Q: What is the target, and what sort of site does it offer?

A: It is a DUF1798 domain-containing protein from Staphylococcus, possibly just one domain of it. The site is mostly helical, with some loop residues, and mixes charged, polar and hydrophobic side chains. All structures and binding effects here are inferred by computation, not observed in experiments.

Q: Here is the target sequence: MDTMLINDLINELHTIEDRYNIVKNSETNYDFYEVVYPYSQAIDTKLENLIKLKPQIIQLSYMNANKFDLLIKSYKELSVDCHFYRTSKKLFNEKLKAVNYDLNYIYQTIEG

The starting binder is this nanobody: EVQLVESGGGLVQAGGSLRLSCVASGIILSLHSIAWYRQPPGNERDWVATIDRYATKYADSVKGRFTVSRDNAKNTLYLQMNSLEPEDTATYYCWDARSDIWGQGTLVTVSS

Structure prediction before any mutation:
């Protein structure tokens, strides 16, 4: 199972977090067509590759199909929502922590 | 610890150009979202520009005149300022979105 993809997705959460911090500090949104759309497309491609690993990932003790599907949905939402001032700080941070936790669980369990 | 040190400020005539530098330690600039802000005399800080791994973003007031760039080998961010106007007079700061660390600033004065 390819752990490089999972590690890449973990590291990419830093860009998502940074963009959200920029948006909140500048009180300006990112441009949808110049920035958000190309970024979300790149993330979707990475997530499509992770989805190919779903049969193996859902066999891990603390994973199942519903948890995996929520992880994918949440990552997609973060990749868009980080670009907008209207995004709730509490809800964004809760989702970011949850996605980070799940990805690190998968990564550590596969490495181990 | 994260440190950001701006330099390159000074006195310049209207219509002139100036290049600011932001040297970082404790982080790898190319992996972070970094922003330039400015504080005109007697006013609040205003966002100027942002750079991350994928994109740059500029405030409308500086589009076409200012360019942000990065030298990864020197861990240094640049702000090239062209066609300067008296309204550009400010102390310029760089800011790391991930650590919420500000530099000490460099003063730019544009005379008419």
């Amino acid at each position: 199972m390819d752990t490089m993809l999972i590690n890449d997705l973990i590291n990419e959460l830093h860009t998502i977090e940074d963009r959200y911090n920029i948006v909140k500090n500048s009180e300006t949104n990112y441009d949808f067509y110049e920035v958000v759309y190309p970024y979300s497309q790149a993330i979707d491609t990475k997530l499509e590759n992770l989805i190919k690993l779903k049969p193996q990932i859902i066999q891990l003790s603390y994973m199942n199909a519903n948890k995996f599907d929520l992880l994918i949905k949440s990552y997609k939402e973060l990749s868009v929502d980080c670009h907008f001032y209207r995004t709730s700080k509490k809800l964004f941070n809760e989702k970011l922590k949850a996605v980070n936790y799940d990805l690190n669980y998968i990564y550590q369990t596969i490495e181990g | 610890e994260v440190q950001l040190v701006e330099s390159g400020g000074g006195l310049v005539q209207a219509g002139g150009s100036l290049r600011l530098s932001c040297v970082a330690s404790g982080i790898i600039l190319s992996l972070h979202s970094i922003a330039w802000y400015r504080q005109p005399p007697g006013n609040e800080r205003d966002w100027v520009a942002t750079i991350d791994r994928y994109a740059t973003k500029y405030a409308d007031s500086v589009k076409g005149r200012f360019t942000v760039s990065r030298d990864n080998a020197k861990n240094t961010l640049y702000l090239q300022m062209n066609s300067l106007e008296p309204e550009d007079t400010a102390t310029y700061y760089c800011w790391d979105a991930r650590s919420d660390i500000w530099g000490q600033g460099t003063l730019v004065t544009v005379s008419s």

How do they meet?

A: Numbering runs sequentially along each chain, not by an antibody scheme. In the model, the binder's Ser33, Thr50, Trp95 and Ala97 gather around target Ile22. Binder Asp52 and Arg98 form salt bridges with target Arg19 and Asp18, respectively. Binder Tyr54 reaches target Glu12, while framework Tyr37 and Trp47 meet the target's stretch from Asn25 to Thr28. Each variant is made from, and compared with, the best so far, called the working design.

Q: What happens with S33D in CDR1 together with D52W in CDR2?

A: Predicted affinity falls sharply, and no reliable complex emerges. Ser33 lies against target Asp18, so an aspartate there may be repelled, while tryptophan cannot replace Asp52's salt bridge to target Arg19. Either replacement could be responsible.

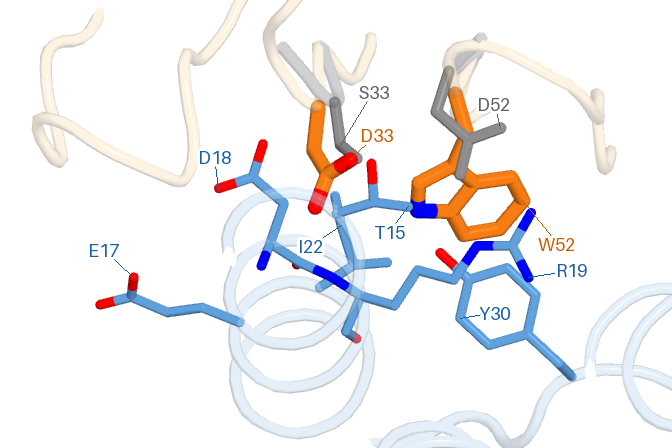
S33D and D52W overlaid on the earlier pose near target Asp18, Arg19 and Ile22, with old side chains gray, new ones orange and target residues blue. Throughout, dashed lines are the polar contacts of just the one model drawn; the text follows the consensus of the predictions, so the two can differ.

Q: What about H32R, in CDR1?

A: It is predicted to weaken binding. Histidine and arginine both only graze target Asp18, and the added positive charge yields no salt bridge. The contacts do not explain the loss.

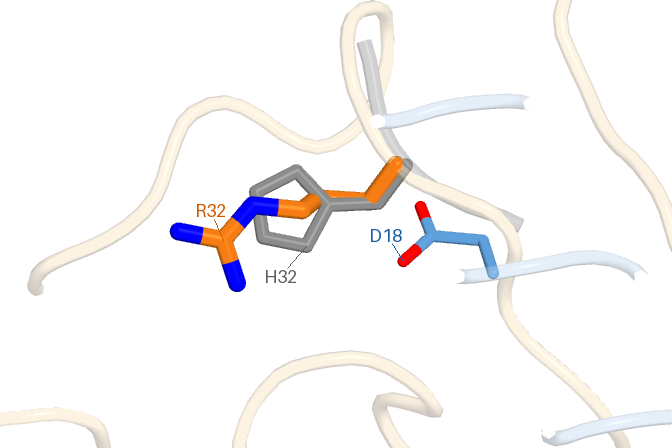
H32R beside target Asp18.

Q: How does A97N in CDR3 fare?

A: It comes out far behind in the prediction. Ala97 nestles against target Asp18 and Ile22, with a backbone hydrogen bond to target Asn21. Asparagine hydrogen-bonds to Asp18's backbone and to Asn21, but leaves Ile22. Although binder Ala55 picks up target Val35, Ser33 loses its backbone bond to Asp18 and its Ile22 contact, and Tyr37 loses its bond to target Asn25. A larger polar group seems to unsettle a close fit.

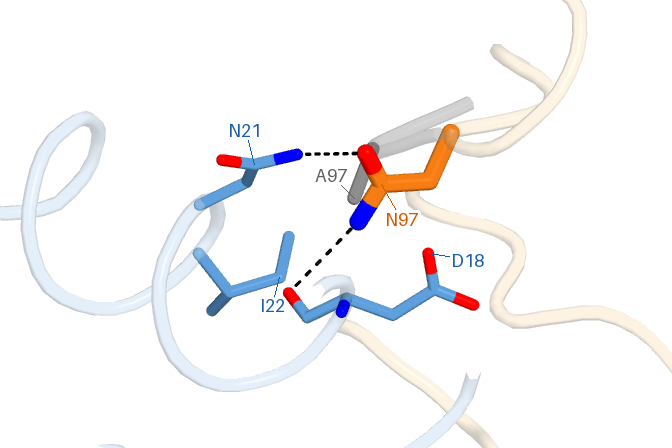
A97N with target Asp18, Asn21 and Ile22.

Q: And Y54I, in CDR2?

A: This variant is predicted to bind much worse, with no dependable placement on the target. Tyr54 hydrogen-bonds to target Glu12 and rests against Thr15 and Tyr39 there. Isoleucine has neither the hydroxyl nor the long, flat ring, so it probably cannot span that patch.

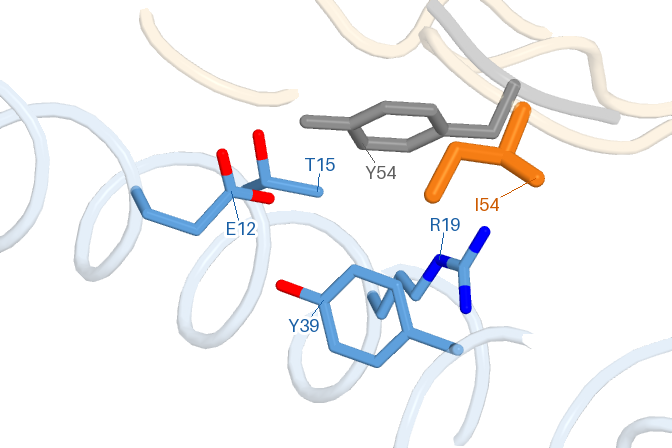
Y54I with target Glu12, Thr15, Arg19 and Tyr39.

Q: What does S33K do?

A: Predicted affinity drops steeply, and the model cannot settle on a binding arrangement. A positive charge might seem suited to target Asp18, but Ser33 bonds to it through the backbone and sits close against target Ile22. Lysine is probably too long for that space.

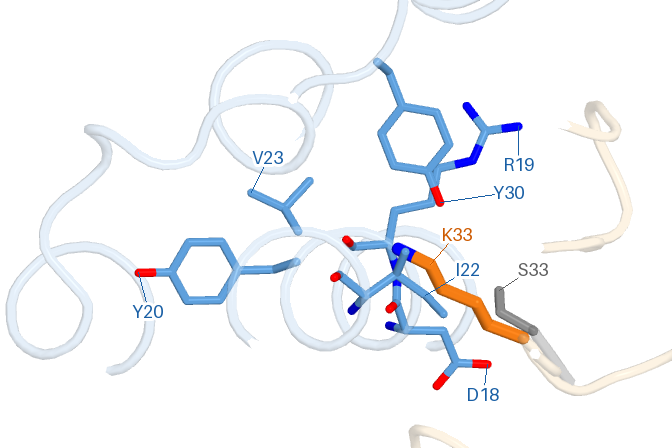
S33K overlaid on the earlier pose near target Asp18, Arg19 and Ile22.

Q: What about L31N, in CDR1?

A: It is predicted to strengthen binding, and Asn31 enters the working design. Both leucine and asparagine make only glancing contact with target Asp18, so no new interaction accounts for the gain. A polar side chain may suit this peripheral spot or the loop's shape.

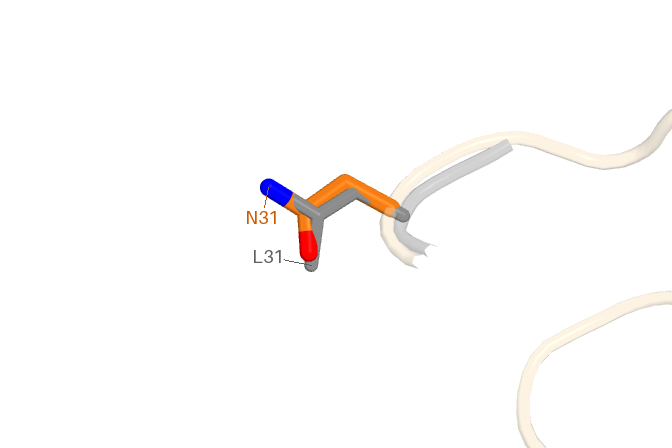
L31N, with no target residue near enough to draw.

Q: How does H32N do when paired with S99N in CDR3?

A: The pair comes out far behind in the prediction. Position 32 still just brushes target Asp18, and position 99 has no lasting contact before or after. Elsewhere, binder Tyr37 loses hydrogen bonds to the backbone of target Asn25 and Ser26, and Lys57 loses one to target Thr28. That suggests a shift in how the binder sits, attributable to neither replacement separately.

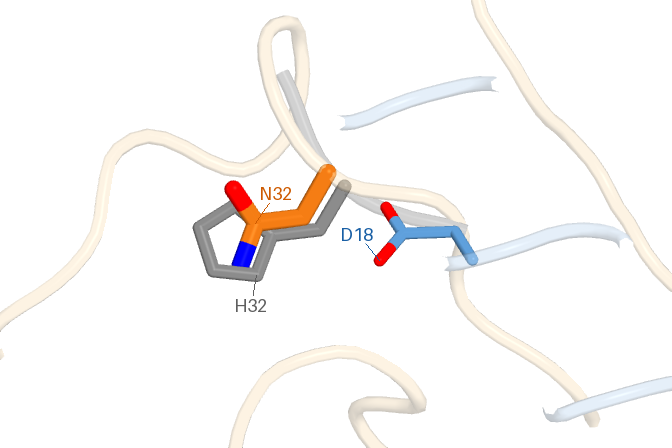
H32N beside target Asp18.

Q: What follows from T50R, in CDR2?

A: Predicted binding weakens greatly, and no trustworthy complex forms. Thr50 lies against target Ile22. A long, charged arginine is likely a poor match for that hydrophobic neighbor in both size and chemistry.

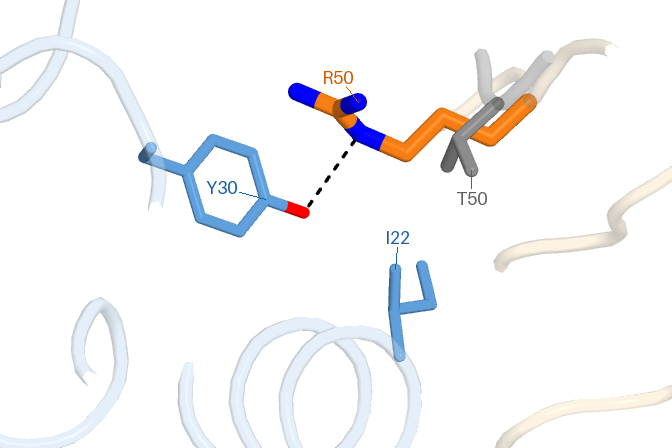
T50R with target Ile22 and Tyr30.

Q: And T50S?

A: Predicted affinity is essentially unchanged, so the working design keeps threonine. Serine preserves the contact with target Ile22, although binder Tyr37 loses its bond to the backbone of target Ser26. Threonine's methyl group appears dispensable.

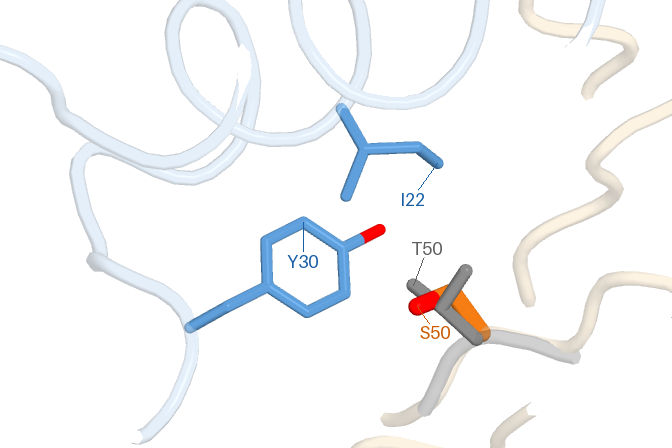
T50S with target Ile22 and Tyr30.

Q: What happens when D52L is combined with R98T in CDR3?

A: The variant is predicted to bind far worse, and its position on the target is uncertain. Neutral side chains cannot reproduce Asp52's salt bridge to target Arg19 or Arg98's to target Asp18. Losing this charge matching is a plausible cause, but each replacement's share is unknown.

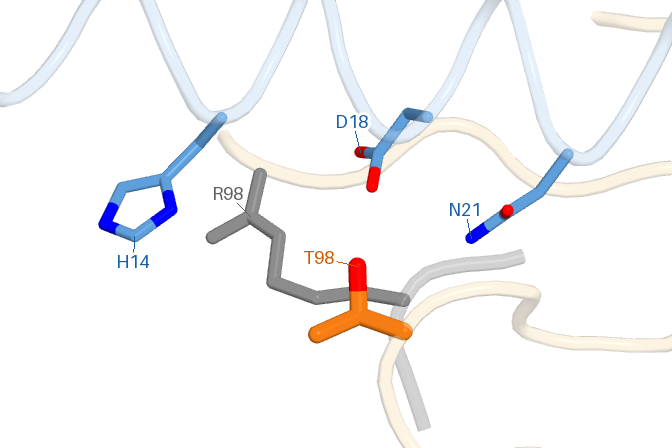
R98T overlaid on the earlier pose near target His14, Asp18 and Asn21.

Q: What about H32R with A35Y, both in CDR1?

A: Predicted affinity falls a long way. Arg32 has no persistent target contact, while Tyr35 presses against target Ile22, which alanine only skims. Binder Lys57 also reaches Ile22, but Ser33 trades its backbone bond to target Asp18 for another hydrogen bond, and Tyr37 loses its bonds to target Asn25. Binder Arg53 ends up near the like-charged target Lys46. The ring may be displacing the binder, though H32R is already unfavorable alone.

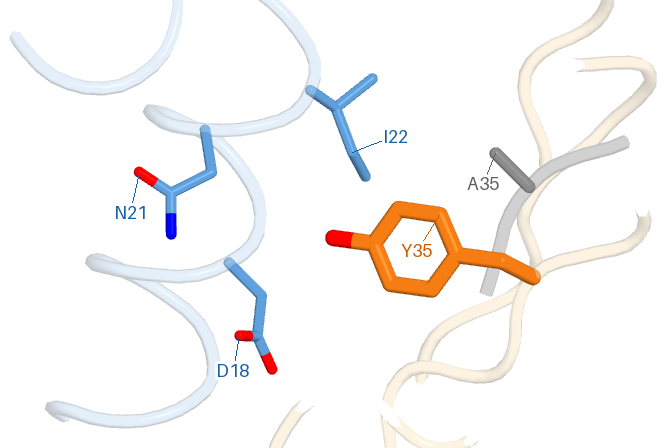
A35Y with target Asp18, Asn21 and Ile22.

Q: How does T50L fare?

A: It comes out behind in the prediction. Leucine still contacts target Ile22, and binder Ser33 gains a hydrogen bond to target Asp18, but Lys57 loses its bond to the backbone of target Thr28. Taken with serine and arginine, this suggests that staying small matters more here than being hydrophobic.

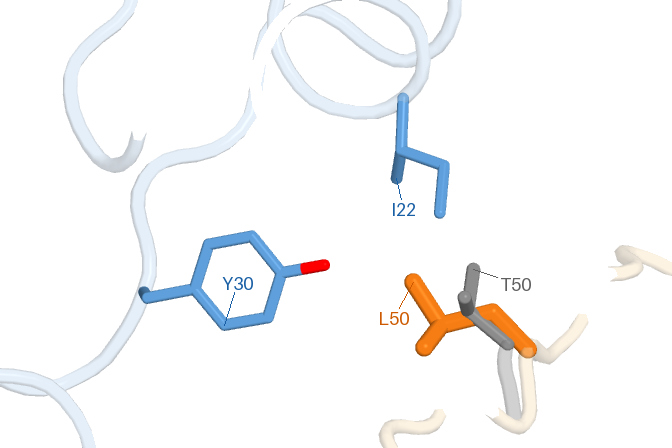
T50L with target Ile22 and Tyr30.

Q: And A55V, in CDR2?

A: Predicted affinity rises, and Val55 joins Asn31 in the working design. Alanine has only a faint contact with target Arg19, whereas valine settles against Val35 in a target loop. Its extra methyl groups probably extend the hydrophobic contact without crowding anything.

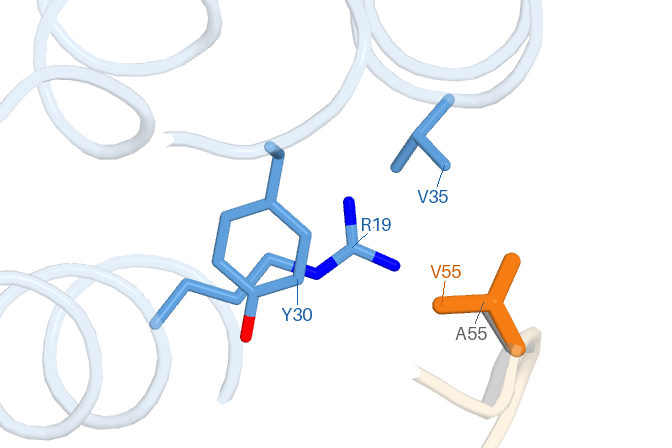
A55V with target Arg19, Tyr30 and Val35.

Q: What does S33F do?

A: It is predicted to weaken binding greatly. The ring touches target Asp18, Arg19 and Ile22, but the backbone bond to Asp18 disappears. Binder Trp47 loses contact with target Thr28, and both Trp95 and Ala97 lose their hold on target Asn21. The added bulk seems to wedge the surfaces apart.

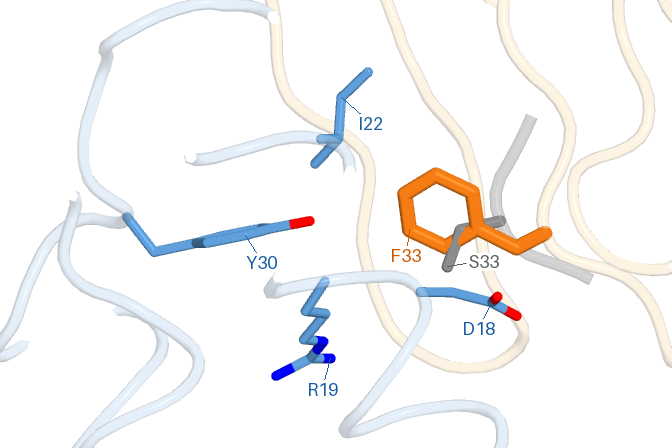
S33F with target Asp18, Arg19, Ile22 and Tyr30.

Q: What about S99D, in CDR3?

A: The prediction is about level, and Ser99 stays. Neither side chain engages the target consistently, which may be why the charge is tolerated. Binder Ser33 loses contact with target Ile22 at no evident cost.

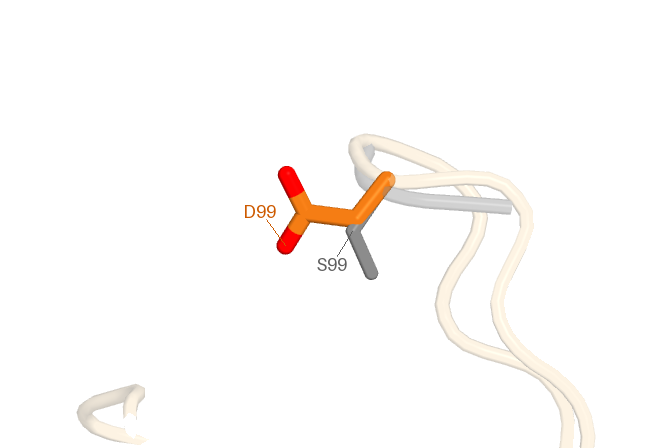
S99D, with no target residue near enough to draw.

Q: How does R98M fare?

A: It is predicted to bind much worse. Methionine still lies along target His14 and Asp18 and makes a backbone hydrogen bond to Asp18, but the salt bridge is gone. Binder Ser33 gains a bond to Asp18 while leaving target Ile22, and Tyr37 loses its bond to target Asn25. Since the local packing survives, arginine's charge is probably what matters.

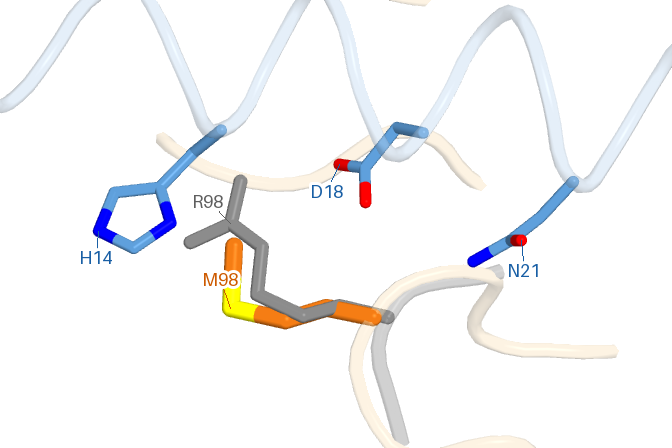
R98M with target His14, Asp18 and Asn21.

Q: And S33D on its own?

A: Predicted affinity falls heavily. Aspartate keeps serine's contacts and adds a hydrogen bond to the backbone of target Arg19, but puts a negative charge beside target Asp18. Repulsion likely outweighs the new bond. This replacement could have been enough to spoil the earlier pairing with D52W.

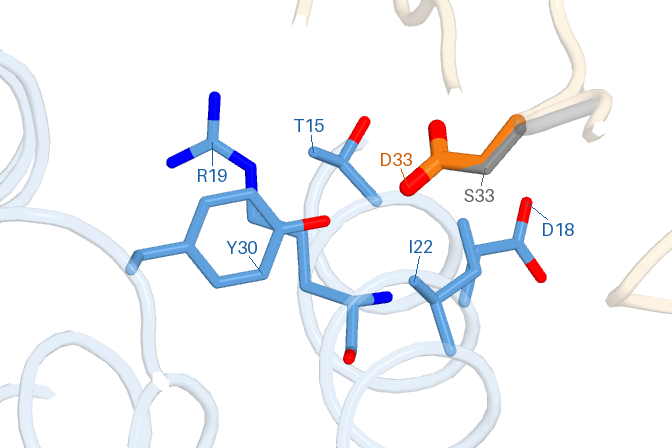
S33D with target Asp18, Arg19 and Ile22.

Q: What happens with S33G together with K57V in CDR2?

A: The pair comes out ahead in the prediction, and both enter the working design. Gly33 keeps the backbone bond to target Asp18 while shedding serine's packing against Asp18 and Ile22. Val57 gives up lysine's hydrogen bonds to target Thr28 and Asn29, and only lightly meets target Tyr30 and Val35. These thinner contacts do not explain the gain. Glycine may relieve crowding, or valine may suit the hydrophobic neighbors, but neither is tested alone.

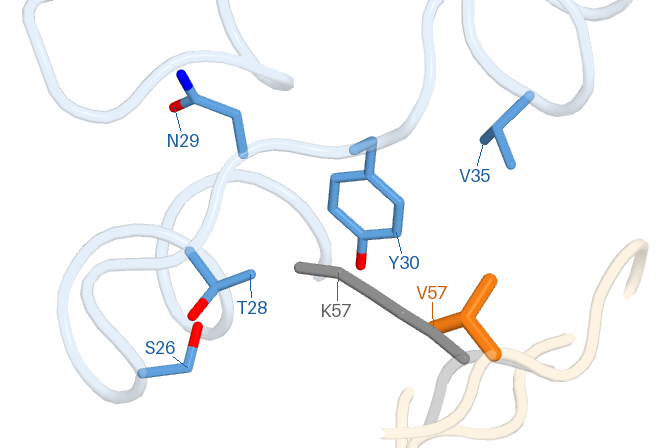
K57V with target Thr28, Asn29, Tyr30 and Val35.

Q: What about G33M?

A: The variant is predicted to bind far worse. Methionine retains the backbone bond to target Asp18 and adds contacts with target Asp18, Arg19 and Ile22. However, binder Ala97 loses Ile22, and Tyr37 shifts its packing from target Asn25 to Ile22. Even a flexible, uncharged side chain seems to take up too much room.

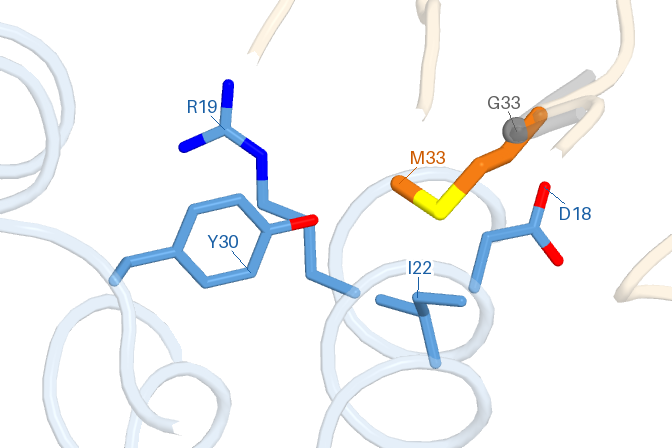
G33M with target Asp18, Arg19, Ile22 and Tyr30.

Q: Which design is best overall?

A: The one carrying L31N, S33G, A55V and K57V. It is predicted to bind far better than the start, and its interface is modelled with confidence. Its sequence is: EVQLVESGGGLVQAGGSLRLSCVASGIILSNHGIAWYRQPPGNERDWVATIDRYVTVYADSVKGRFTVSRDNAKNTLYLQMNSLEPEDTATYYCWDARSDIWGQGTLVTVSS

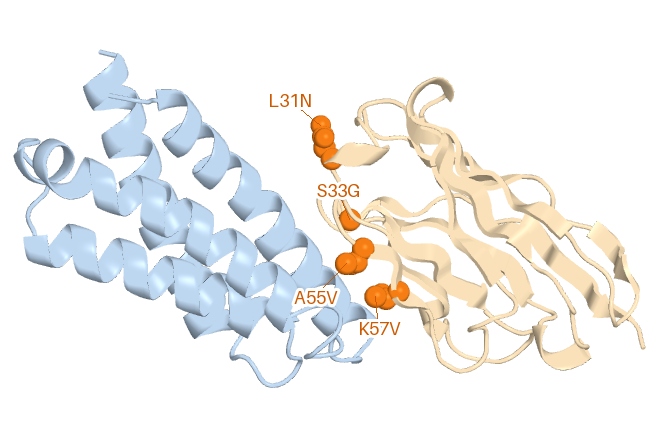
The whole final complex, with the target pale blue, the binder pale orange and side chains that differ from the start as orange spheres.

Q: What does this target want from a binder?

A: The predictions favor charge matching along the target helix, with binder Arg98 opposite target Asp18 and Asp52 opposite target Arg19, although Asp52 is never replaced alone. They favor tyrosine at binder position 54 to reach target Glu12, Thr15 and Tyr39, and valine at 55 against target Val35. Binder Tyr37, Trp47 and Trp95 cover the target from Asn21 to Ser26, but their side chains go untested.

Around target Asp18 and Ile22, the predictions favor small binder residues: glycine or serine at 33, threonine or serine at 50, and alanine at 97. At the edges they favor Asn31 and His32, for reasons the contacts leave unclear, and Val57 in combination with Gly33. They disfavor bulk or charge at 33, larger side chains at 50 and 97, and giving up the charge at 98. Added contacts near Ile22 repeatedly come with lost ones elsewhere, so the predictions favor leaving that residue room.